A nanobody interface on a Thermoproteota nucleotidyltransferase domain-containing protein

This site on the nucleotidyltransferase domain-containing protein of a Thermoproteota archaeon poses a problem of mixed chemistry. Aromatic rings, prolines and a leucine lie among lysines and arginines, so a binder must cover nonpolar surface while leaving charged groups and backbone amides with partners or access to water. Every structure and outcome described here is computed rather than measured.

Target sequence: MLQRIEEKEKLRLYRLSKDEKRELIKRIKDILNEKDEIIVAIIYGSFLEGLNFRDIDVAVYVRKRINPLKYGAKLEKQLGELGFPFDVRLLNFAPPWFIKKVVETGLLLLDKEKIIDALHLAALEELGLDFR

Starting nanobody, numbered sequentially along the chain: QVQLQESGGGVVGPGGSLRLACAFSGRTFSDFAMAWFRQTPGEERDFVAAISPSGGSTSYGDFVEGRFTITRDNAKNTVNLQMNFLKPEDTADYYCAALDVRPGSPQEEYWGQGTQVTVSS

The predicted pose of the binder on its target:
Amino acid sequence: MLQRIEEKEKLRLYRLSKDEKRELIKRIKDILNEKDEIIVAIIYGSFLEGLNFRDIDVAVYVRKRINPLKYGAKLEKQLGELGFPFDVRLLNFAPPWFIKKVVETGLLLLDKEKIIDALHLAALEELGLDFR
Amino acid sequence: QVQLQESGGGVVGPGGSLRLACAFSGRTFSDFAMAWFRQTPGEERDFVAAISPSGGSTSYGDFVEGRFTITRDNAKNTVNLQMNFLKPEDTADYYCAALDVRPGSPQEEYWGQGTQVTVSS
Repeated sequence: MLQRIEEKEKLRLYRLSKDEKRELIKRIKDILNEKDEIIVAIIYGSFLEGLNFRDIDVAVYVRKRINPLKYGAKLEKQLGELGFPFDVRLLNFAPPWFIKKVVETGLLLLDKEKIIDALHLAALEELGLDFR
Repeated sequence: QVQLQESGGGVVGPGGSLRLACAFSGRTFSDFAMAWFRQTPGEERDFVAAISPSGGSTSYGDFVEGRFTITRDNAKNTVNLQMNFLKPEDTADYYCAALDVRPGSPQEEYWGQGTQVTVSS
């Protein structure tokens, strides 16, 4: 029942201009940059592809001490204060095909420790797509 | 539909070792990140360890201090927690958890019933 209600709310279609999206992306980046536990942040999905979207997809790579079951939902709630539904996924525990896709097609907001290339190569290696 | 069953708990002296196991059934195991948590009465569950679907990435709570190792066997649908150098403060109920990490999923989490670990001095 609660799952069904949340799915119905996520059917709402939002629309922002390019300038409004650019400003929102800056606010998202600023919020995420203040969190020391976030090392990498990437926006991906339909938010980047047109003016319409149902939610804002964010992938993060976090310090290894973080509780993977609670952190995403906590961050979704905090980002949701911007007025839109967010979907947060932890790259730490994502399938390698998803890591590859997000790194190759997403909008990189933060890479505080310059690890994005290492994450990409590790995903390619797991998929058997490594050039080495 | 997902079912998790922990085993391997028991009583051990300080400095001892235990190996916990968690059997997963009901869905495709490789779609899930797996984790261990622990809980003492009246407290929230503490994060112990987590492992990615492929086993390529692991994370540990600060209190582990290199003493525990999480592994998974995707052919047997099991996740294990090797616990070494156990201390009395490690006494707790240990819970296996599964998180559906498929992109586009609602990120549902599933929990086992727990297995008691007691480290007596």

In the starting model, binder residues A33, A50, S52 and S59 surround target F93, while binder F37, L99 and W111 meet target L69. The CDR3 loop forms hydrogen bonds to target V88 and R89 and rests its P103 against target W97 and F98. This design is the first running best.

Round 1. The binder substitutions S57→Q/S59→D are computed to be unfavorable. The serines originally hydrogen-bond to the target backbone, S57 at N92 and S59 at K64. Glutamine only grazes N92, and aspartate lies against K64 without the hydrogen bond or the contact with target F93. A negative charge near lysine apparently does not repay these losses.

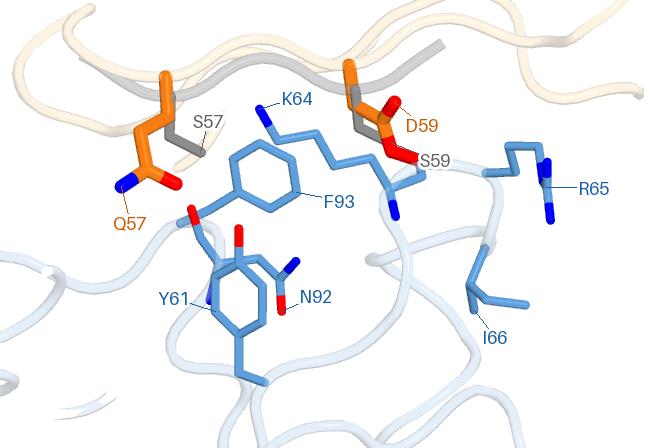
S57→Q/S59→D near target K64, N92 and F93, with old side chains in gray, new ones in orange and target residues in blue. Each close-up shows one of several predicted models, with close polar atoms joined by dashes; the discussion ignores those that don't recur across predictions.

Round 2. R102→W/P103→A ranks lower than the starting design. Tryptophan reaches target F93, A94, P95 and W97, but alanine gives up the proline's contacts with W97 and F98. The hydrogen bonds from binder positions 102 and 105 to target R89 also disappear. The new nonpolar contacts probably cannot make up for the loop's lost anchoring.

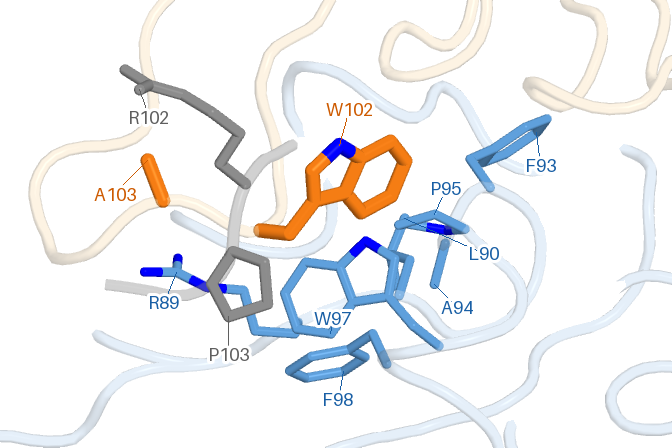
R102→W/P103→A with target R89, F93, P95, W97 and F98.

Round 3. The predicted effect of I51→F is negative. Both side chains at this CDR2 position make only marginal contact with target F93. Elsewhere, binder G55 gains a backbone hydrogen bond to target E126, and binder V101 meets target F93 and P95. These gains leave the outcome unexplained.

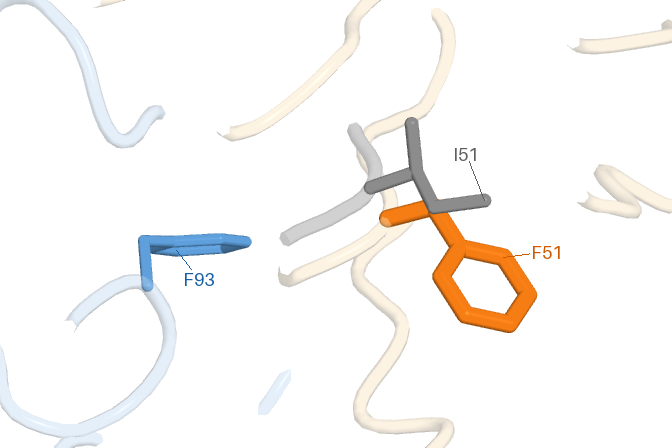
I51→F beside target F93.

Round 4. S57→T/S59→T is disfavored by the calculation. Threonine retains a hydroxyl, and binder T59 still touches target F93, yet the hydrogen bonds to the target backbone at N92 and K64 are lost. The added methyl groups may keep the hydroxyls from pointing as they do in serine.

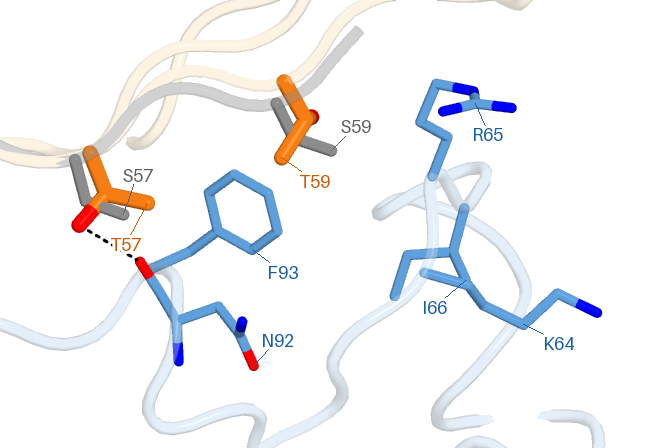
S57→T/S59→T with target K64, N92 and F93.

Round 5. S59→Y ranks far higher and becomes the running best. Tyrosine gives up serine's hydrogen bond to the target K64 backbone, but lies against target K64, P68 and F93 and hydrogen-bonds to N92. A broad ring plausibly fills a space that serine leaves open.

The surrounding interface also adjusts. Binder A35 replaces F37 against target L69, binder P53 and V101 meet target F93 as binder A50 leaves it, and binder S54 loses its hydrogen bond to target E126.

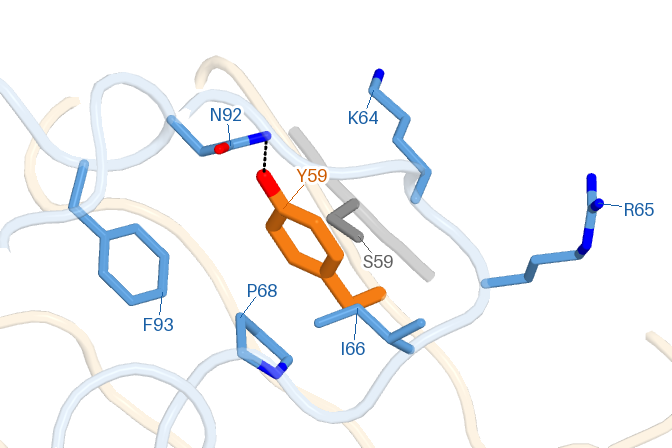
S59→Y among target K64, P68, N92 and F93.

Round 6. Y59→F/P103→V is computed to be favorable, and both substitutions are carried forward. Phenylalanine keeps the ring's contacts and touches target N92 without a hydrogen bond, while valine covers target P95, W97 and F98 as proline does. In the binder framework, F47 gains contact with target I66, Y60 forms a backbone-to-backbone hydrogen bond with target K64, and D62 forms a salt bridge with target R65. Closer seating of the framework may explain the gain, which cannot be assigned to either substitution alone.

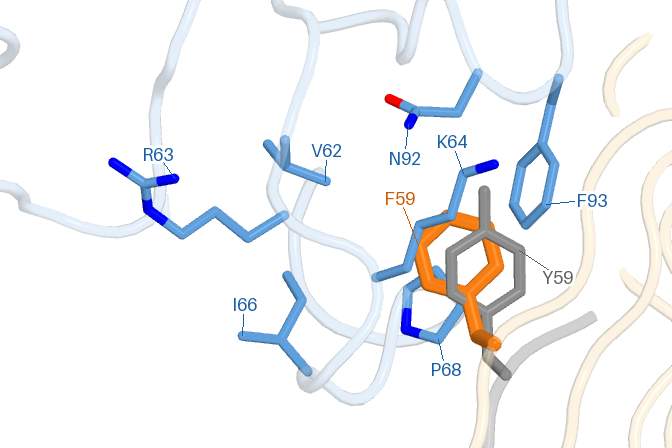
Y59→F among target K64, P68, N92 and F93.

Round 7. For A35→L/T58→V, the predicted effect is strongly negative. Binder A35 contacts target L69, whereas leucine meets target P68, and binder F37 and W111 now touch L69. Binder position 58 only brushes target K64 in either form. The larger leucine may shift the fit, although its effect is not isolated.

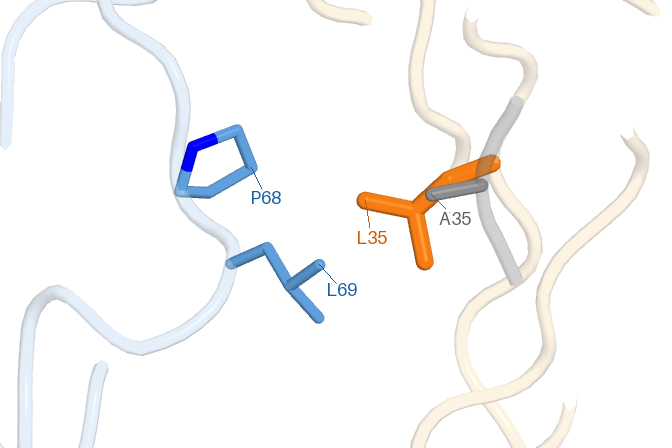
A35→L beside target P68 and L69.

Round 8. R102→F/G104→Y ranks far lower. In the running best, the backbone of binder R102 hydrogen-bonds to target R89, which binder G104 scarcely touches. The variant cannot be placed reliably on the target, so its contacts are unknown. Either new ring could disturb the shape of CDR3.

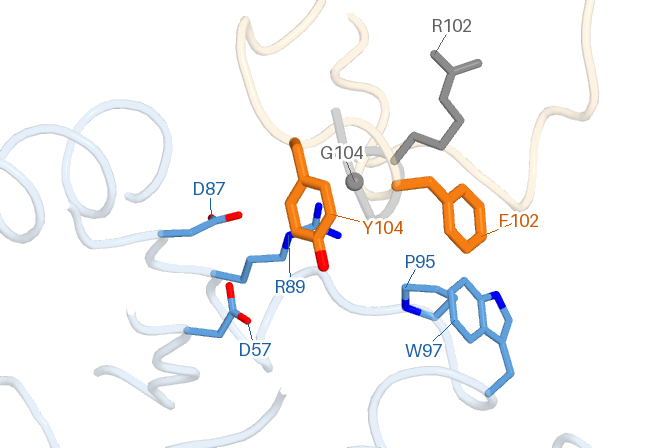
R102→F/G104→Y with target D87, R89, P95 and W97.

Round 9. The calculation strongly disfavors F59→Y/A97→W. Binder F59 normally sits among target K64, P68, N92 and F93, and binder A97 just reaches target L69, but the variant yields no dependable binding geometry. Since tyrosine is accommodated at 59 in round 5, the bulk of tryptophan is the likelier cause.

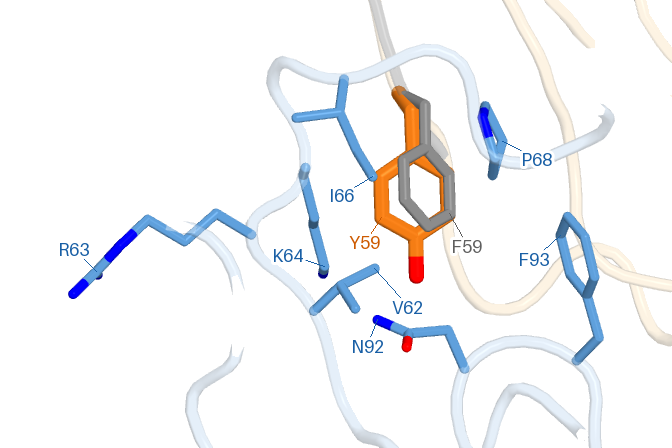
F59→Y near target K64, P68, N92 and F93, with the variant superimposed on the earlier design's pose.

Round 10. A35→M/F59→E is computed to be highly unfavorable. It enlarges the small residue facing target L69 and replaces the ring against target P68 and F93 with a charged side chain. The modelled complex is too uncertain to show new contacts, and either change could be responsible.

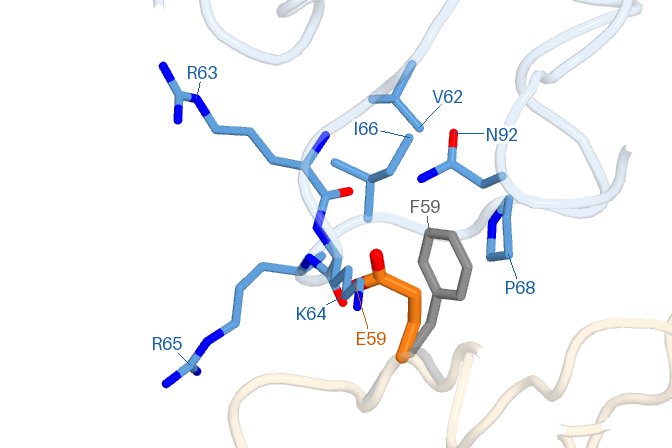
F59→E near target K64, R65, P68 and N92, with the variant overlaid on the earlier design's pose.

Round 11. G104→Y alone ranks far lower. Although the glycine hardly touches target R89, its replacement leaves no reliable pose, so this substitution could by itself account for round 8. The loop may need a backbone conformation that glycine permits, or may lack room for a ring.

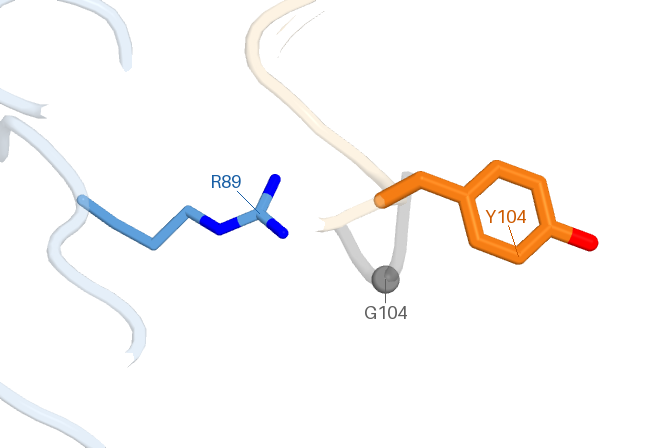
G104→Y beside target R89, with the variant placed on the earlier design's pose.

Round 12. V103→M/S105→R has a negative predicted effect. Methionine keeps valine's contacts with target P95, W97 and F98 and adds A94, while arginine preserves the backbone hydrogen bond to target R89. The contacts offer no clear explanation, though a new positive charge near R89 may be costly.

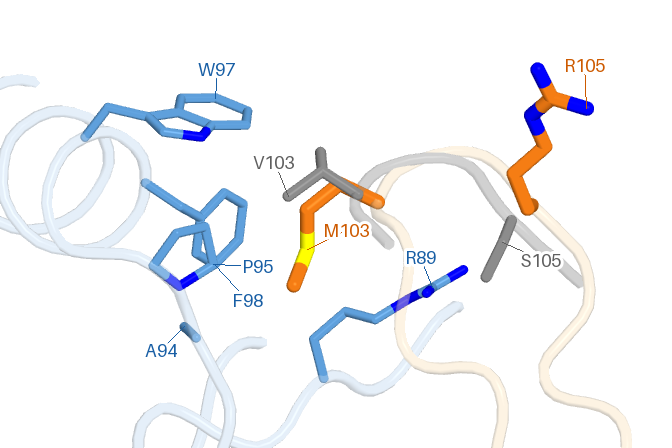
V103→M/S105→R with target R89, A94, P95, W97 and F98.

Round 13. F59→S/R102→G is strongly disfavored by the calculation. Serine removes the ring lying against target P68 and F93, and glycine may loosen the stretch of backbone that bonds to target R89. No trustworthy pose emerges, and the two effects cannot be separated.

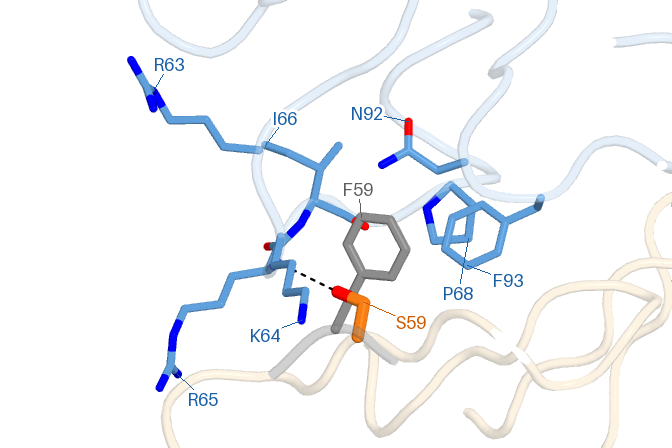
F59→S with target K64, P68, N92 and F93.

Round 14. P53→V/F59→S ranks far below the running best. Valine loses the proline's contact with target F93, and serine retains only target K64 among the ring's partners. Binder A35 and V101 leave target L69 and F93, respectively, and binder Y60 loses its backbone bond to K64. Starting contacts of binder F37, A50 and S54 return. This partial reversal of rounds 5 and 6 suggests that the ring helps position the wider interface.

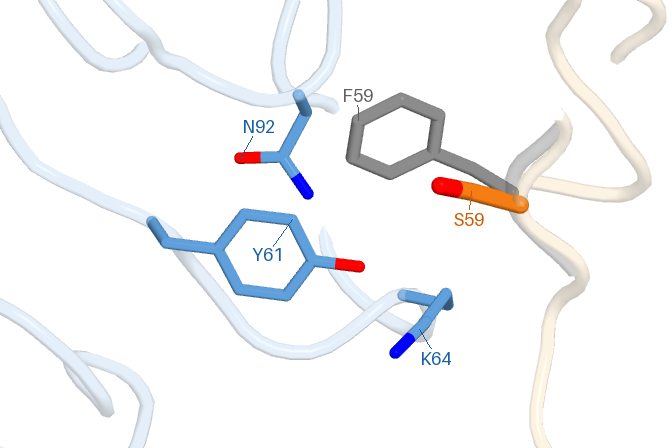
F59→S near target Y61, K64 and N92, with the old binder superimposed on the new pose.

Round 15. E109→G is computed to be unfavorable. In the running best, this CDR3 glutamate lies against target K70 and forms a salt bridge with it, whereas glycine makes no persistent contact. The lost charge pair is a likely cause, possibly together with added loop flexibility.

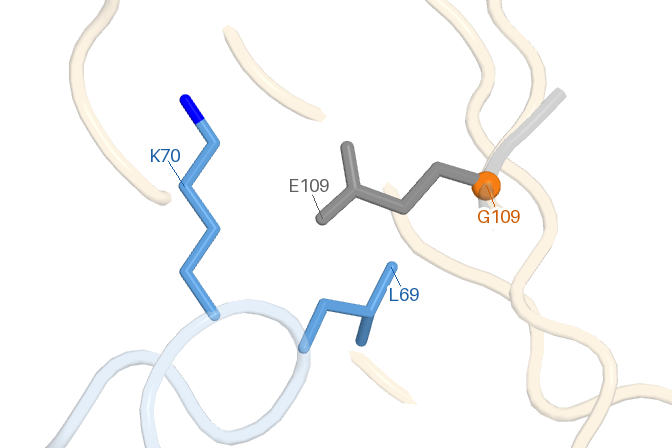
E109→G beside target L69 and K70.

Round 16. The predicted effect of F59→D is strongly negative. The ring spanning target K64, P68, N92 and F93 gives way to a short carboxylate, and the binder can no longer be placed with confidence. In keeping with rounds 1 and 10, this position appears to need nonpolar area more than a charge complementary to nearby target K64 and R65.

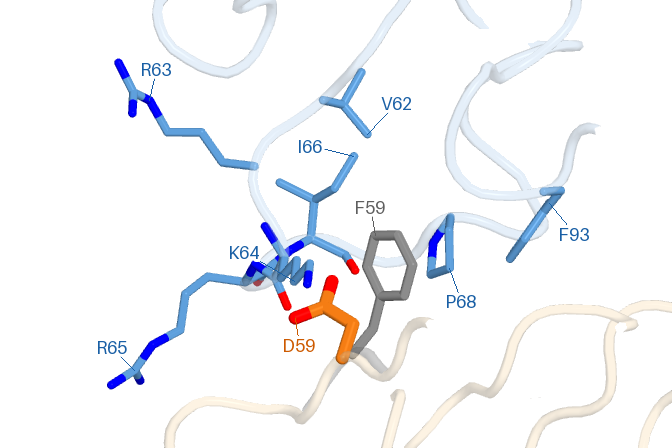
F59→D near target K64, R65, P68 and F93, with the variant overlaid on the earlier design's pose.

The best design overall is that of round 6, which differs from the start by S59→F/P103→V. It ranks far higher than the starting nanobody, and its interface is predicted with confidence.

Final sequence: QVQLQESGGGVVGPGGSLRLACAFSGRTFSDFAMAWFRQTPGEERDFVAAISPSGGSTFYGDFVEGRFTITRDNAKNTVNLQMNFLKPEDTADYYCAALDVRVGSPQEEYWGQGTQVTVSS

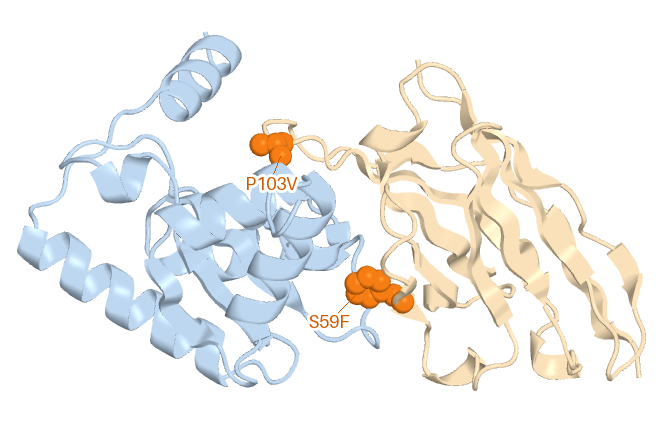
The final complex, with the target in pale blue, the binder in pale orange and the side chains changed by S59→F/P103→V as orange spheres.

Above all, the predictions favor an aromatic ring at binder position 59, set against target K64, P68, N92 and F93. Both tyrosine and phenylalanine serve, so the hydroxyl appears dispensable. In the favored model, binder A33, S52, P53 and V101 also surround target F93, binder A35 and L99 cover target L69, and a compact nonpolar residue at 103 meets target P95, W97 and F98. Polar contacts complete the interface: the binder backbone at 102 and 105 bonds to target R89, and acidic binder residues D62 and E109 pair with target R65 and K70.

The predictions disfavor small polar or acidic residues at binder position 59, tyrosine in place of G104, phenylalanine at 51 and glycine in place of E109. They also suggest keeping positions 35 and 97 small and retaining S57, R102 and S105, although that evidence comes only from paired substitutions.